Biochemist: The target is the sporulation protein YabP from a Bacillota bacterium, possibly just one domain of it. The binder is an antibody Fv, a heavy and a light variable domain, and I number each chain sequentially from its first residue.
Target sequence: MKGVLLLDDKKVAGNKHEVVLLNRERLTVDGIINVESFDEHEAILETEAGVLEIRGRQLHVKELNVDVGSLIIEGFIQSLEYTAEPGSKRKGLFGRLLK
Starting design: VH: EVKLEESGGGLVQPGGSMKLSCAASGFSVKNNAVDWVRQSPEKGLEWVAEIQKASKGSAIHYAESVKGRFTVSRDDSKSSVYLQMNSLRAEDTGIYYCSGLQRSYWGQGTLVTVSA VL: QVVLTQSPGIMSASPGEKVTITCSASSSLDDIYWFQQKPGTSPKLWIYSTSKLASGVPARFRGSGSGTSYSLTISRMEAEDAATYYCQQHDNYPSTFGGGTKLEIK

Computed backbone of the complex, before any changes:
């Protein structure tokens, strides 16, 4: 059982990341470090498991609790994609070259 | 914690100028739109201006009543949005709020009084 | 610009009464927002996307409407619901608010 990870690792709440998608209309995400960008068509979230990009229509924040790192989004969800590894920034090489 | 905090309000004479600040935490002002909204007993809530996120060209829109007198700017490194108000009139008196994340979060407001 | 007309401007309701506040737009909209505000506090987002309740909003609230006609309904008035309610459209620049509806408890 490779779910033993839940038992033998003192997983700090900040290391856990779960995504629950209900009917493609409500998305619950935990392990949120930062909400990088949010509008009615996309959300870009920095999470414990990397940068998560969500695309859709009529996206809106229903609940955000940064203290526990949780977010509930309502709207129509079209896609979810992890676009960067944990600890990476989407600023990339271009941002570093300009500084 | 998502937080917005306005500052810079106070008493100013008609024709004067004032600059308000909106400090944001818990989200990026570069990557999320921020709105200015004011409130008076006479007019209730009145939308003033918006600066869009950078990926939408940082487009700025103003209410007709303030166009040409007010200027919005943003300093991404300070996580702040500003409202420069010039040629102030008595009708500009009110509590000024900033809001973000699609109107989900509002600051406590800062009072601007324009009075001779 | 899109003019939002709220009705009534002020009303009272007894506990348990059904309350309906309307917001009429001068041109067709896709969405409307509702805010609740109590004296001395900032506005709170109450309803978004016409009918979705913001977090923490009691289930007795309902938003509805389309086109130029929108409403906020409280199925059973409670004392804590006494507040001023504003509608807002952000479909078109400039964004506009309604004039507000002050709801009082009898």
């Amino acid at each position: 059982m490779k779910g033993v990870l839940l038992l033998d690792d003192k997983k700090v709440a900040g290391n856990k990341h779960e995504v629950v998608l209900l009917n493609r209309e409500r998305l619950t995400v935990d392990g949120i470090i930062n909400v990088e960008s949010f509008d009615e068509h996309e959300a870009i979230l920095e999470t414990e498991a990397g940068v998560l990009e969500i695309r859709g229509r009529q996206l809106h924040v229903k609940e955000l609790n940064v203290d526990v790192g949780s977010l509930i989004i309502e709207g129509f969800i079209q896609s979810l994609e992890y676009t960067a590894e944990p600890g990476s920034k989407r600023k990339g090489l271009f941002g570093r070259l300009l500084k | 914690e998502v937080k917005l905090e306005e500052s810079g309000g106070g008493l100013v004479q008609p024709g004067g100028s004032m600059k308000l600040s909106c400090a944001a935490s818990g989200f990026s002002v570069k990557n999320n739109a921020v709105d200015w909204v004011r409130q008076s007993p006479e007019k209730g809530l009145e939308w003033v201006a918006e600066i869009q996120k950078a990926s939408k060209g940082s487009a700025i829109h103003y209410a007709e009543s303030v166009k040409g007198r007010f200027t919005v700017s943003r300093d991404d490194s300070k996580s702040s949005v500003y409202l420069q108000m010039n040629s102030l009139r008595a009708e500009d008196t009110g509590i000024y709020y900033c809001s973000g994340l699609q109107r989900s979060y509002w600051g406590q407001g800062t009072l601007v009084t324009v009075s001779a | 610009q899109v003019v939002l007309t709220q009705s009534p401007g002020i009303m009272s309701a007894s506990p348990g009464e059904k309350v309906t506040i309307t917001c009429s737009a001068s041109s067709s909209l896709d969405d409307i927002y509702w805010f609740q505000q109590k004296p001395g506090t900032s506005p709170k987002l109450w309803i978004y996307s016409t009918s979705k309740l913001a977090s923490g909003v009691p289930a007795r609230f309902r938003g509805s409407g389309s086109g130029t006609s929108y409403s906020l309904t409280i199925s059973r008035m409670e004392a804590e619901d006494a507040a001023t309610y504003y509608c807002q459209q952000h479909d078109n620049y400039p964004s506009t608010f309604g004039g507000g509806t002050k709801l009082e408890i009898k």
How does this design sit on the target?

Structural biologist: Bear in mind that all of this, structures and binding effects alike, is computed; nothing has been measured. In the model, both chains cover a surface of strands and loops. Heavy Asn32 hydrogen-bonds through its side chain to the backbone of the target's Glu36 and Phe38. Heavy Lys53 forms salt bridges with the target's Asp39 and Glu42, and heavy Lys56 with Asp39 and Glu40. In the third heavy loop, Gln102 reaches Phe38, Asp39, Leu59 and His60, while Tyr105 meets Leu64. On the light side, Tyr48 lies against the target's His60 and Lys62 and hydrogen-bonds to Glu74, and Ser55 meets Glu63. This design is the first template.

Biochemist: Start with a double mutant: phenylalanine in place of heavy Tyr105, in the third heavy loop, and threonine in place of light Lys52, in the second light loop. Is it predicted to improve or worsen binding?

Structural biologist: Worsen it, by a large predicted margin, so the template stands. Heavy Tyr105 hydrogen-bonds through its side chain to the backbone of the target's Leu64. Phenylalanine has no hydroxyl to do that, which may contribute. Light Lys52 only grazes the target's Glu74. Neither new side chain is placed reliably in the model, and the two replacements can't be separated here.

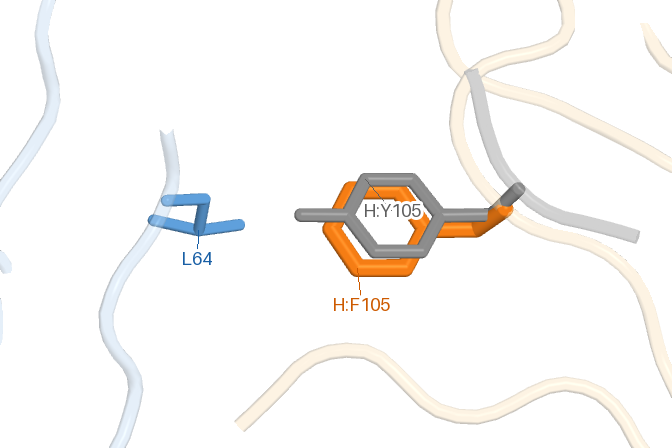
Phenylalanine in place of heavy Tyr105, near the target's Leu64, with the old side chain gray, the new one orange and the target blue. Only one of the repeated predictions is pictured each time, with dashes for its possible hydrogen bonds; the description keeps to bonds found in a majority of the models.

Biochemist: Assume tryptophan in place of heavy Tyr105 instead, alone. Is binding predicted to drop?

Structural biologist: No, it's predicted to stay about level, and the template is unchanged. Tryptophan gives up the hydrogen bond to Leu64's backbone but lies against the side chains of the target's Val61 and Leu64. The likely reason is that its large aromatic surface makes up for the lost polar contact.

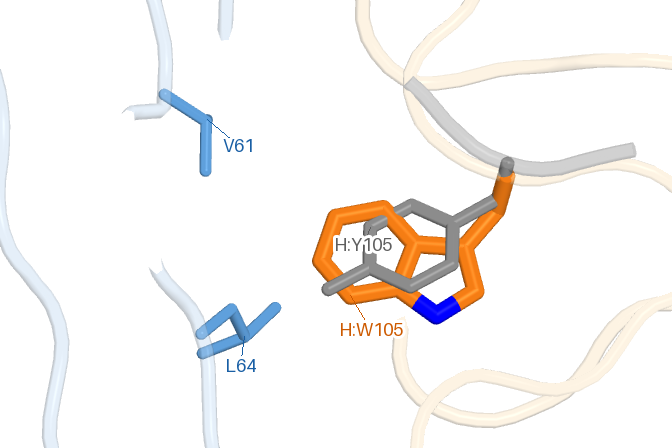
Tryptophan in place of heavy Tyr105, with the target's Val61 and Leu64.

Biochemist: Now the first heavy loop. I'd like to know whether isoleucine in place of heavy Asn32 improves the predicted affinity.

Structural biologist: Yes, predicted affinity improves, and this mutant becomes the template. Asparagine made side-chain hydrogen bonds to the backbone of the target's Glu36 and Phe38 and touched Ser37. Isoleucine loses those bonds, keeps Ser37 and adds contact with Phe38, where heavy Leu101 now packs too. I infer that a greasy side chain suits the neighborhood of Phe38 better than a polar one.

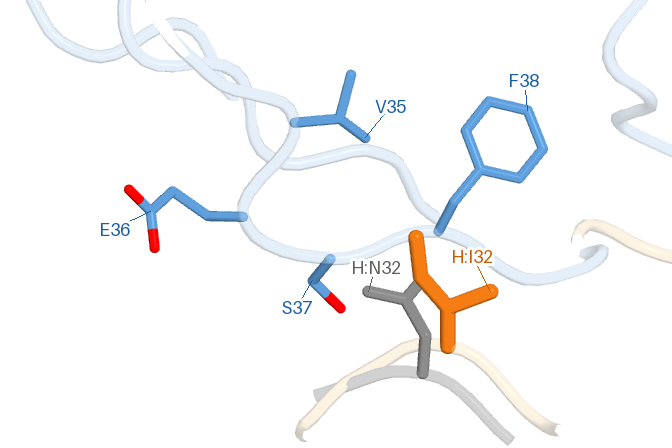
Isoleucine in place of heavy Asn32, with the target's Val35, Glu36, Ser37 and Phe38.

Biochemist: Next, two arginines on the light chain: one in place of Tyr48, a framework residue, the other in place of Leu53, in the second loop. Is this mutant predicted to bind more or less avidly?

Structural biologist: Less avidly, by prediction, so the template stays. Tyr48 packs against the target's His60, Lys62 and Glu74 and hydrogen-bonds to Glu74. Arginine there gains a salt bridge with Glu74 and still touches His60, but loses Lys62. Residue 53 holds Lys62 through its own backbone, before and after. One plausible factor is the added positive charge close to Lys62, though the pair can't be untangled.

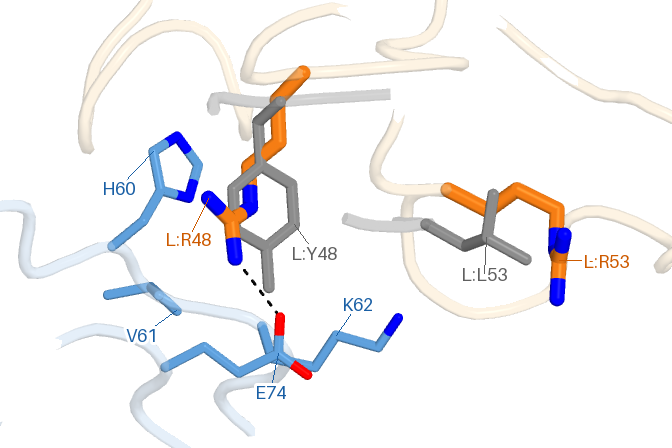
Arginine in place of light Tyr48 and of light Leu53, with the target's His60, Val61, Lys62 and Glu74.

Biochemist: How does a heavy-chain double mutant compare with the template in predicted affinity: glycine in place of Lys53, in the second loop, and glutamate in place of Tyr105?

Structural biologist: It falls far short in the predictions, and the template is kept. Lys53 hydrogen-bonds to the target's Ser37 and pairs with the acidic Asp39 and Glu42; glycine has no side chain to do either. Glutamate at 105 leaves Leu64 without its hydrogen bond. Nearby, heavy Asn31 and Leu101 both lose contact with Phe38. Losing the lysine's charge probably hurts, but the two replacements share the blame.

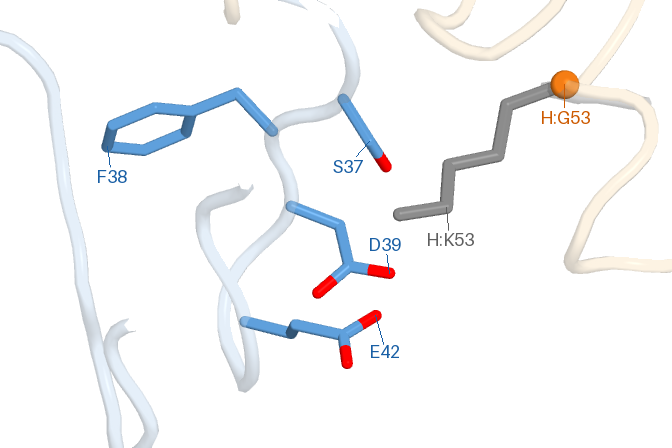
Glycine in place of heavy Lys53, with the target's Ser37, Phe38, Asp39 and Glu42.

Biochemist: Back to light Tyr48, with glutamine in its place and nothing else changed. Is it predicted to improve or worsen binding?

Structural biologist: Worsen it, and the predicted loss is large; the template holds. Glutamine packs on and hydrogen-bonds to the target's His60, but loses both Lys62 and Glu74. Heavy Gln102 also loses its backbone hydrogen bond to His60. As this is a single replacement, the loss belongs to position 48. Glutamine is smaller and has no ring, so it probably can't cover the same surface.

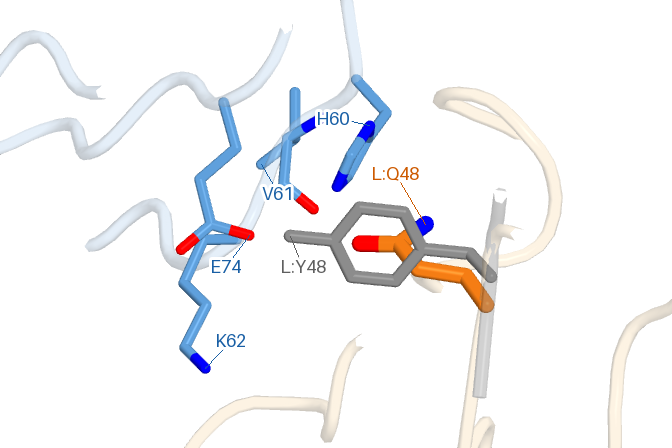
Glutamine in place of light Tyr48, with the target's His60, Val61, Lys62 and Glu74.

Biochemist: Assume two tyrosines enter the light chain, one in place of Asp31 in the first loop and one in place of Leu53 in the second. Is binding predicted to drop?

Structural biologist: No, it's predicted to rise, and this mutant is the new template. Asp31 hydrogen-bonds to the target's Gln58; Tyr31 keeps that bond and also packs on Gln58. At 53, the backbone bond to Lys62 is the same with either side chain. The visible gain is therefore at 31, perhaps from tyrosine's larger surface, but the contacts don't prove which replacement matters.

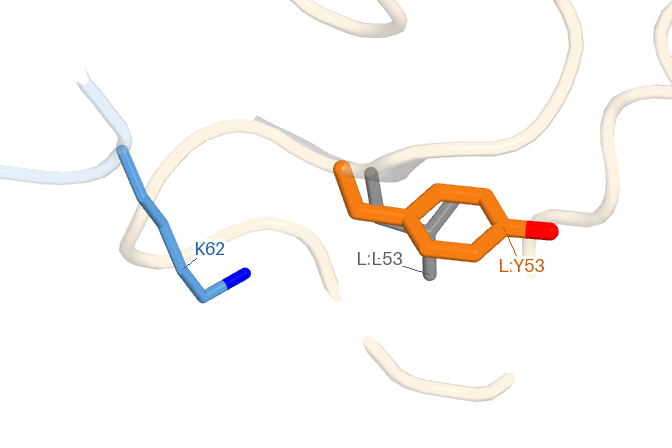
Tyrosine in place of light Leu53, with the target's Lys62.

Biochemist: In the first heavy loop, does leucine in place of Phe27 improve the predicted affinity?

Structural biologist: Yes, the prediction is for improved affinity, and the template now carries Leu27. Phenylalanine hardly met the target's Val35, whereas leucine packs on Val35 and Leu64. Around it, heavy Val2 picks up Val66, and Asn31 trades its contacts with Ser37 for a side-chain hydrogen bond to Val35's backbone and packing on Glu36. Heavy Ile32 lets go of Ser37. Leucine's smaller, flexible side chain probably fits between these aliphatic residues better.

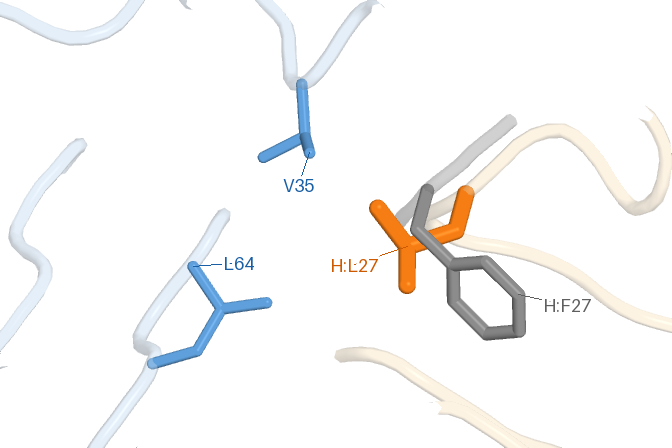
Leucine in place of heavy Phe27, with the target's Val35 and Leu64.

Biochemist: Take proline in place of heavy Lys53 together with asparagine in place of light Lys52. Is this mutant predicted to bind more or less avidly?

Structural biologist: Less avidly, the predictions say, so the template is not replaced. Proline loses the hydrogen bond to Ser37 and the salt bridges with Asp39 and Glu42, leaving only a slight touch on Phe38. Heavy Ser55 takes up a bond to Ser37, but Lys56 loses its salt bridge with Asp39. Light residue 52 stays at the edge of the contact, by Glu74. Missing positive charge opposite acidic residues is the likelier cause, though the light replacement came along with it.

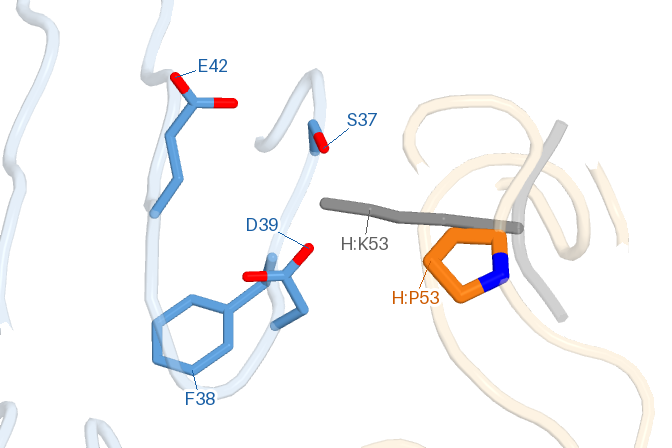
Proline in place of heavy Lys53, with the target's Ser37, Phe38, Asp39 and Glu42.

Biochemist: And how does arginine in place of light Lys52, by itself, compare with the template in predicted affinity?

Structural biologist: It matches the template closely in the predictions, so nothing is carried forward. Lysine only skims the target's Glu25 and Glu74; arginine forms a salt bridge with Glu25 and packs on Glu74. Meanwhile light Ser55 stops packing on Glu63. The new salt bridge may simply add little at this edge of the interface.

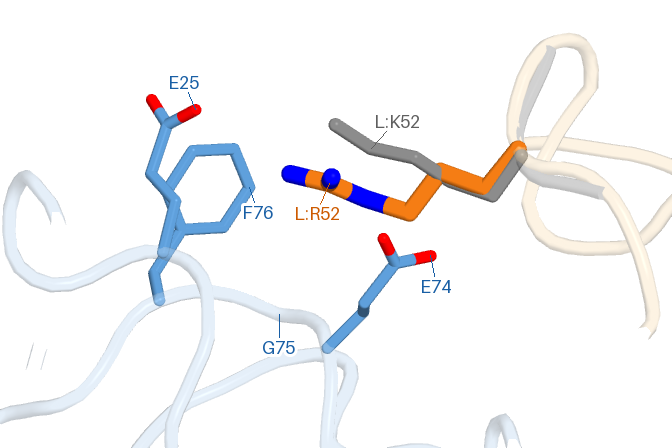
Arginine in place of light Lys52, with the target's Glu25, Glu74, Gly75 and Phe76.

Biochemist: Does glycine in place of light Tyr33, in the first loop, improve or worsen predicted binding?

Structural biologist: Neither; it looks neutral by prediction, and the template stays. In the template, Tyr33 makes only a marginal contact with the target's His60, and glycine makes none. Heavy Val2 also drops its contact with Val66. With so little contact to lose, a small effect is reasonable.

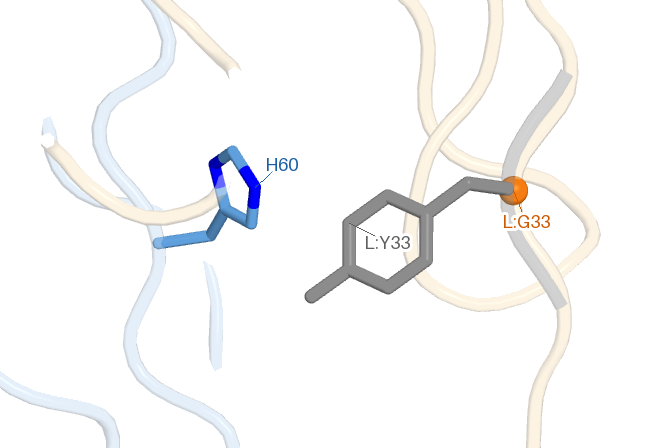
Glycine in place of light Tyr33, with the target's His60.

Biochemist: Assume asparagine in place of heavy Gln102, in the third loop. Is binding predicted to drop?

Structural biologist: Yes, predicted to drop, and heavily; the template keeps Gln102. Glutamine's side chain hydrogen-bonds to the backbone of the target's Leu59 and packs on Phe38 and His60, while its backbone bonds to His60. Asparagine keeps only the His60 contacts. It carries the same amide on a shorter side chain, so reach is the probable problem. Heavy Val2 and Leu27 also lose some of their packing.

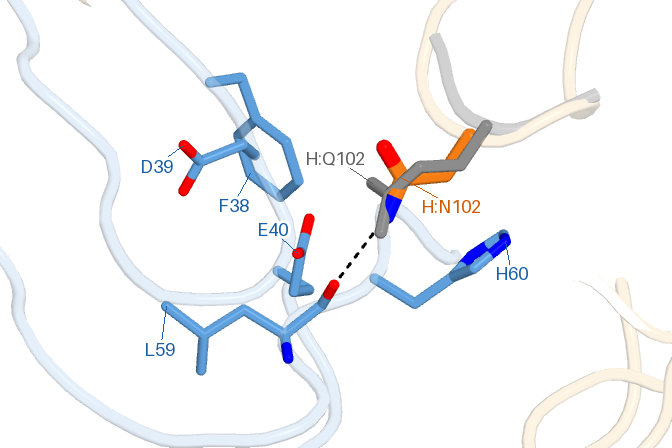
Asparagine in place of heavy Gln102, with the target's Phe38, Asp39, Glu40, Leu59 and His60.

Biochemist: Then isoleucine in place of heavy Leu27, paired with serine in place of light Tyr31. Would predicted affinity improve?

Structural biologist: No, predicted affinity is steady, and the template is unchanged. Isoleucine still packs on the target's Val35 but not on Leu64, and serine barely reaches Gln58 where tyrosine packed on it. Heavy Val2 loses Val66 too. Contacts thin out without a predicted penalty, and they don't explain why.

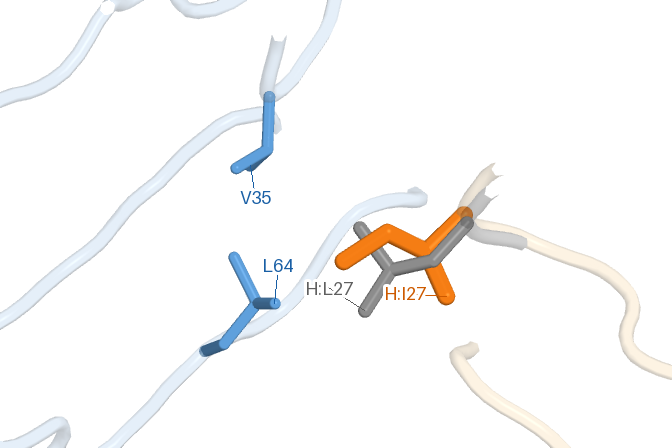
Isoleucine in place of heavy Leu27, with the target's Val35 and Leu64.

Biochemist: On the light chain, put leucine in place of Tyr31 and glutamine in place of Tyr48. More or less avid, by prediction?

Structural biologist: Much less avid, it's predicted, and the template remains. Leu31 still packs on the target's Gln58. Gln48 again meets His60 but loses Lys62 and Glu74, and heavy Gln102 loses its His60 contacts. The glutamine is the likelier culprit, since that replacement alone was also predicted to be far worse; leucine's own effect stays unknown.

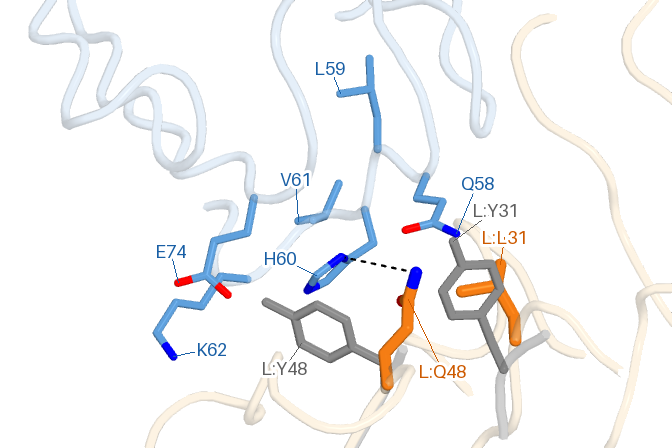
Leucine in place of light Tyr31 and glutamine in place of light Tyr48, with the target's Gln58, Leu59, His60, Val61, Lys62 and Glu74.

Biochemist: How does glutamate in place of light Tyr53 compare with the template in predicted affinity?

Structural biologist: It's predicted to be about equal, so the template stays. The backbone bond from residue 53 to the target's Lys62 survives, while light Ser55 loses its packing on Glu63. Because the main contact here comes from the backbone, the side chain probably matters little.

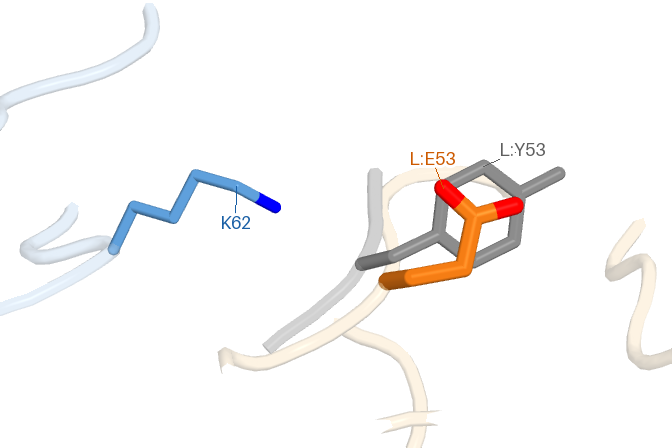
Glutamate in place of light Tyr53, with the target's Lys62.

Biochemist: Glutamate in place of light Asp91, in the third light loop: better or worse predicted binding?

Structural biologist: Neither, by prediction; the template is retained. Neither side chain makes a steady contact with the target, and both are negatively charged, so a neutral result is unsurprising. Light Ser55 again loses its packing on Glu63.

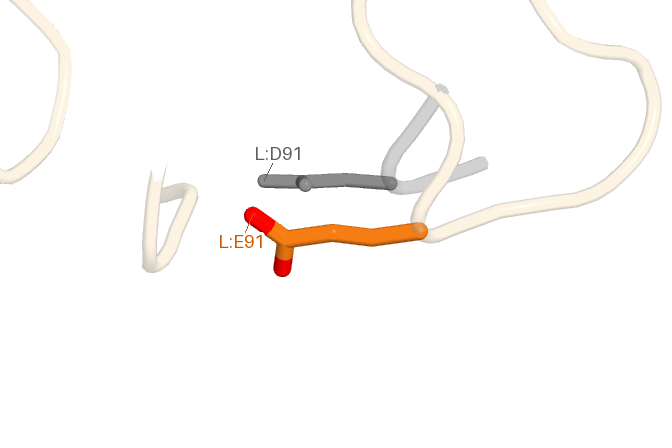
Glutamate in place of light Asp91, with no target residue close enough to be drawn.

Biochemist: Which design stands as the overall best, then?

Structural biologist: The template with heavy Leu27 and Ile32 and light Tyr31 and Tyr53. It's predicted to bind far better than the starting design, though whether it binds in reality is unknown.
Final design: VH: EVKLEESGGGLVQPGGSMKLSCAASGLSVKNIAVDWVRQSPEKGLEWVAEIQKASKGSAIHYAESVKGRFTVSRDDSKSSVYLQMNSLRAEDTGIYYCSGLQRSYWGQGTLVTVSA VL: QVVLTQSPGIMSASPGEKVTITCSASSSLDYIYWFQQKPGTSPKLWIYSTSKYASGVPARFRGSGSGTSYSLTISRMEAEDAATYYCQQHDNYPSTFGGGTKLEIK

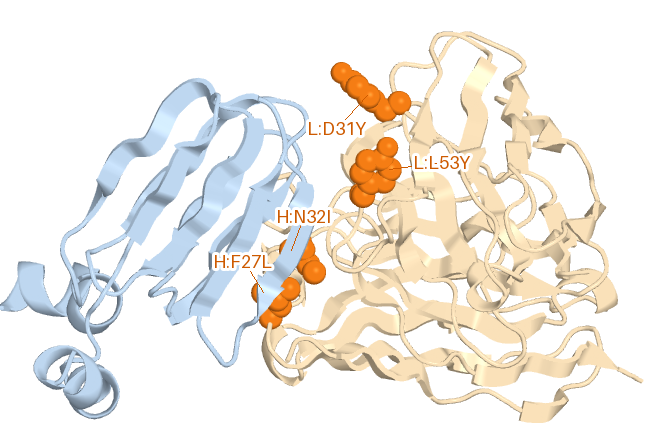
The whole final complex, target pale blue and binder pale orange, with the side chains that differ from the start as orange spheres.

Biochemist: What does this target want from a binder?

Structural biologist: The predictions favor aliphatic side chains from the first heavy loop against Val35, Phe38 and Leu64: isoleucine over asparagine at heavy 32, leucine over phenylalanine at heavy 27. Isoleucine at 27 may also serve, though it was tried only with a partner.

They favor keeping heavy Gln102, whose length seems to matter, and light Tyr48, which spans His60, Lys62 and Glu74. Avoid shortening the first, or putting glutamine in place of the second; arginine there also looks unfavorable, with less certainty. A lysine at heavy 53 suits the acidic Asp39 and Glu42. Both mutants without it were predicted to be worse, but each carried a second replacement.

At heavy 105, tyrosine and tryptophan look equivalent. Phenylalanine and glutamate appeared only in poor double mutants, so treat them with caution. Tyrosines at light 31 and 53 helped as a pair, yet glutamate at 53 cost nothing clear, nor did serine at 31 alongside the heavy 27 replacement. Light 33, 52 and 91 tolerated the single replacements tried, so they offer room for change more than a source of predicted affinity.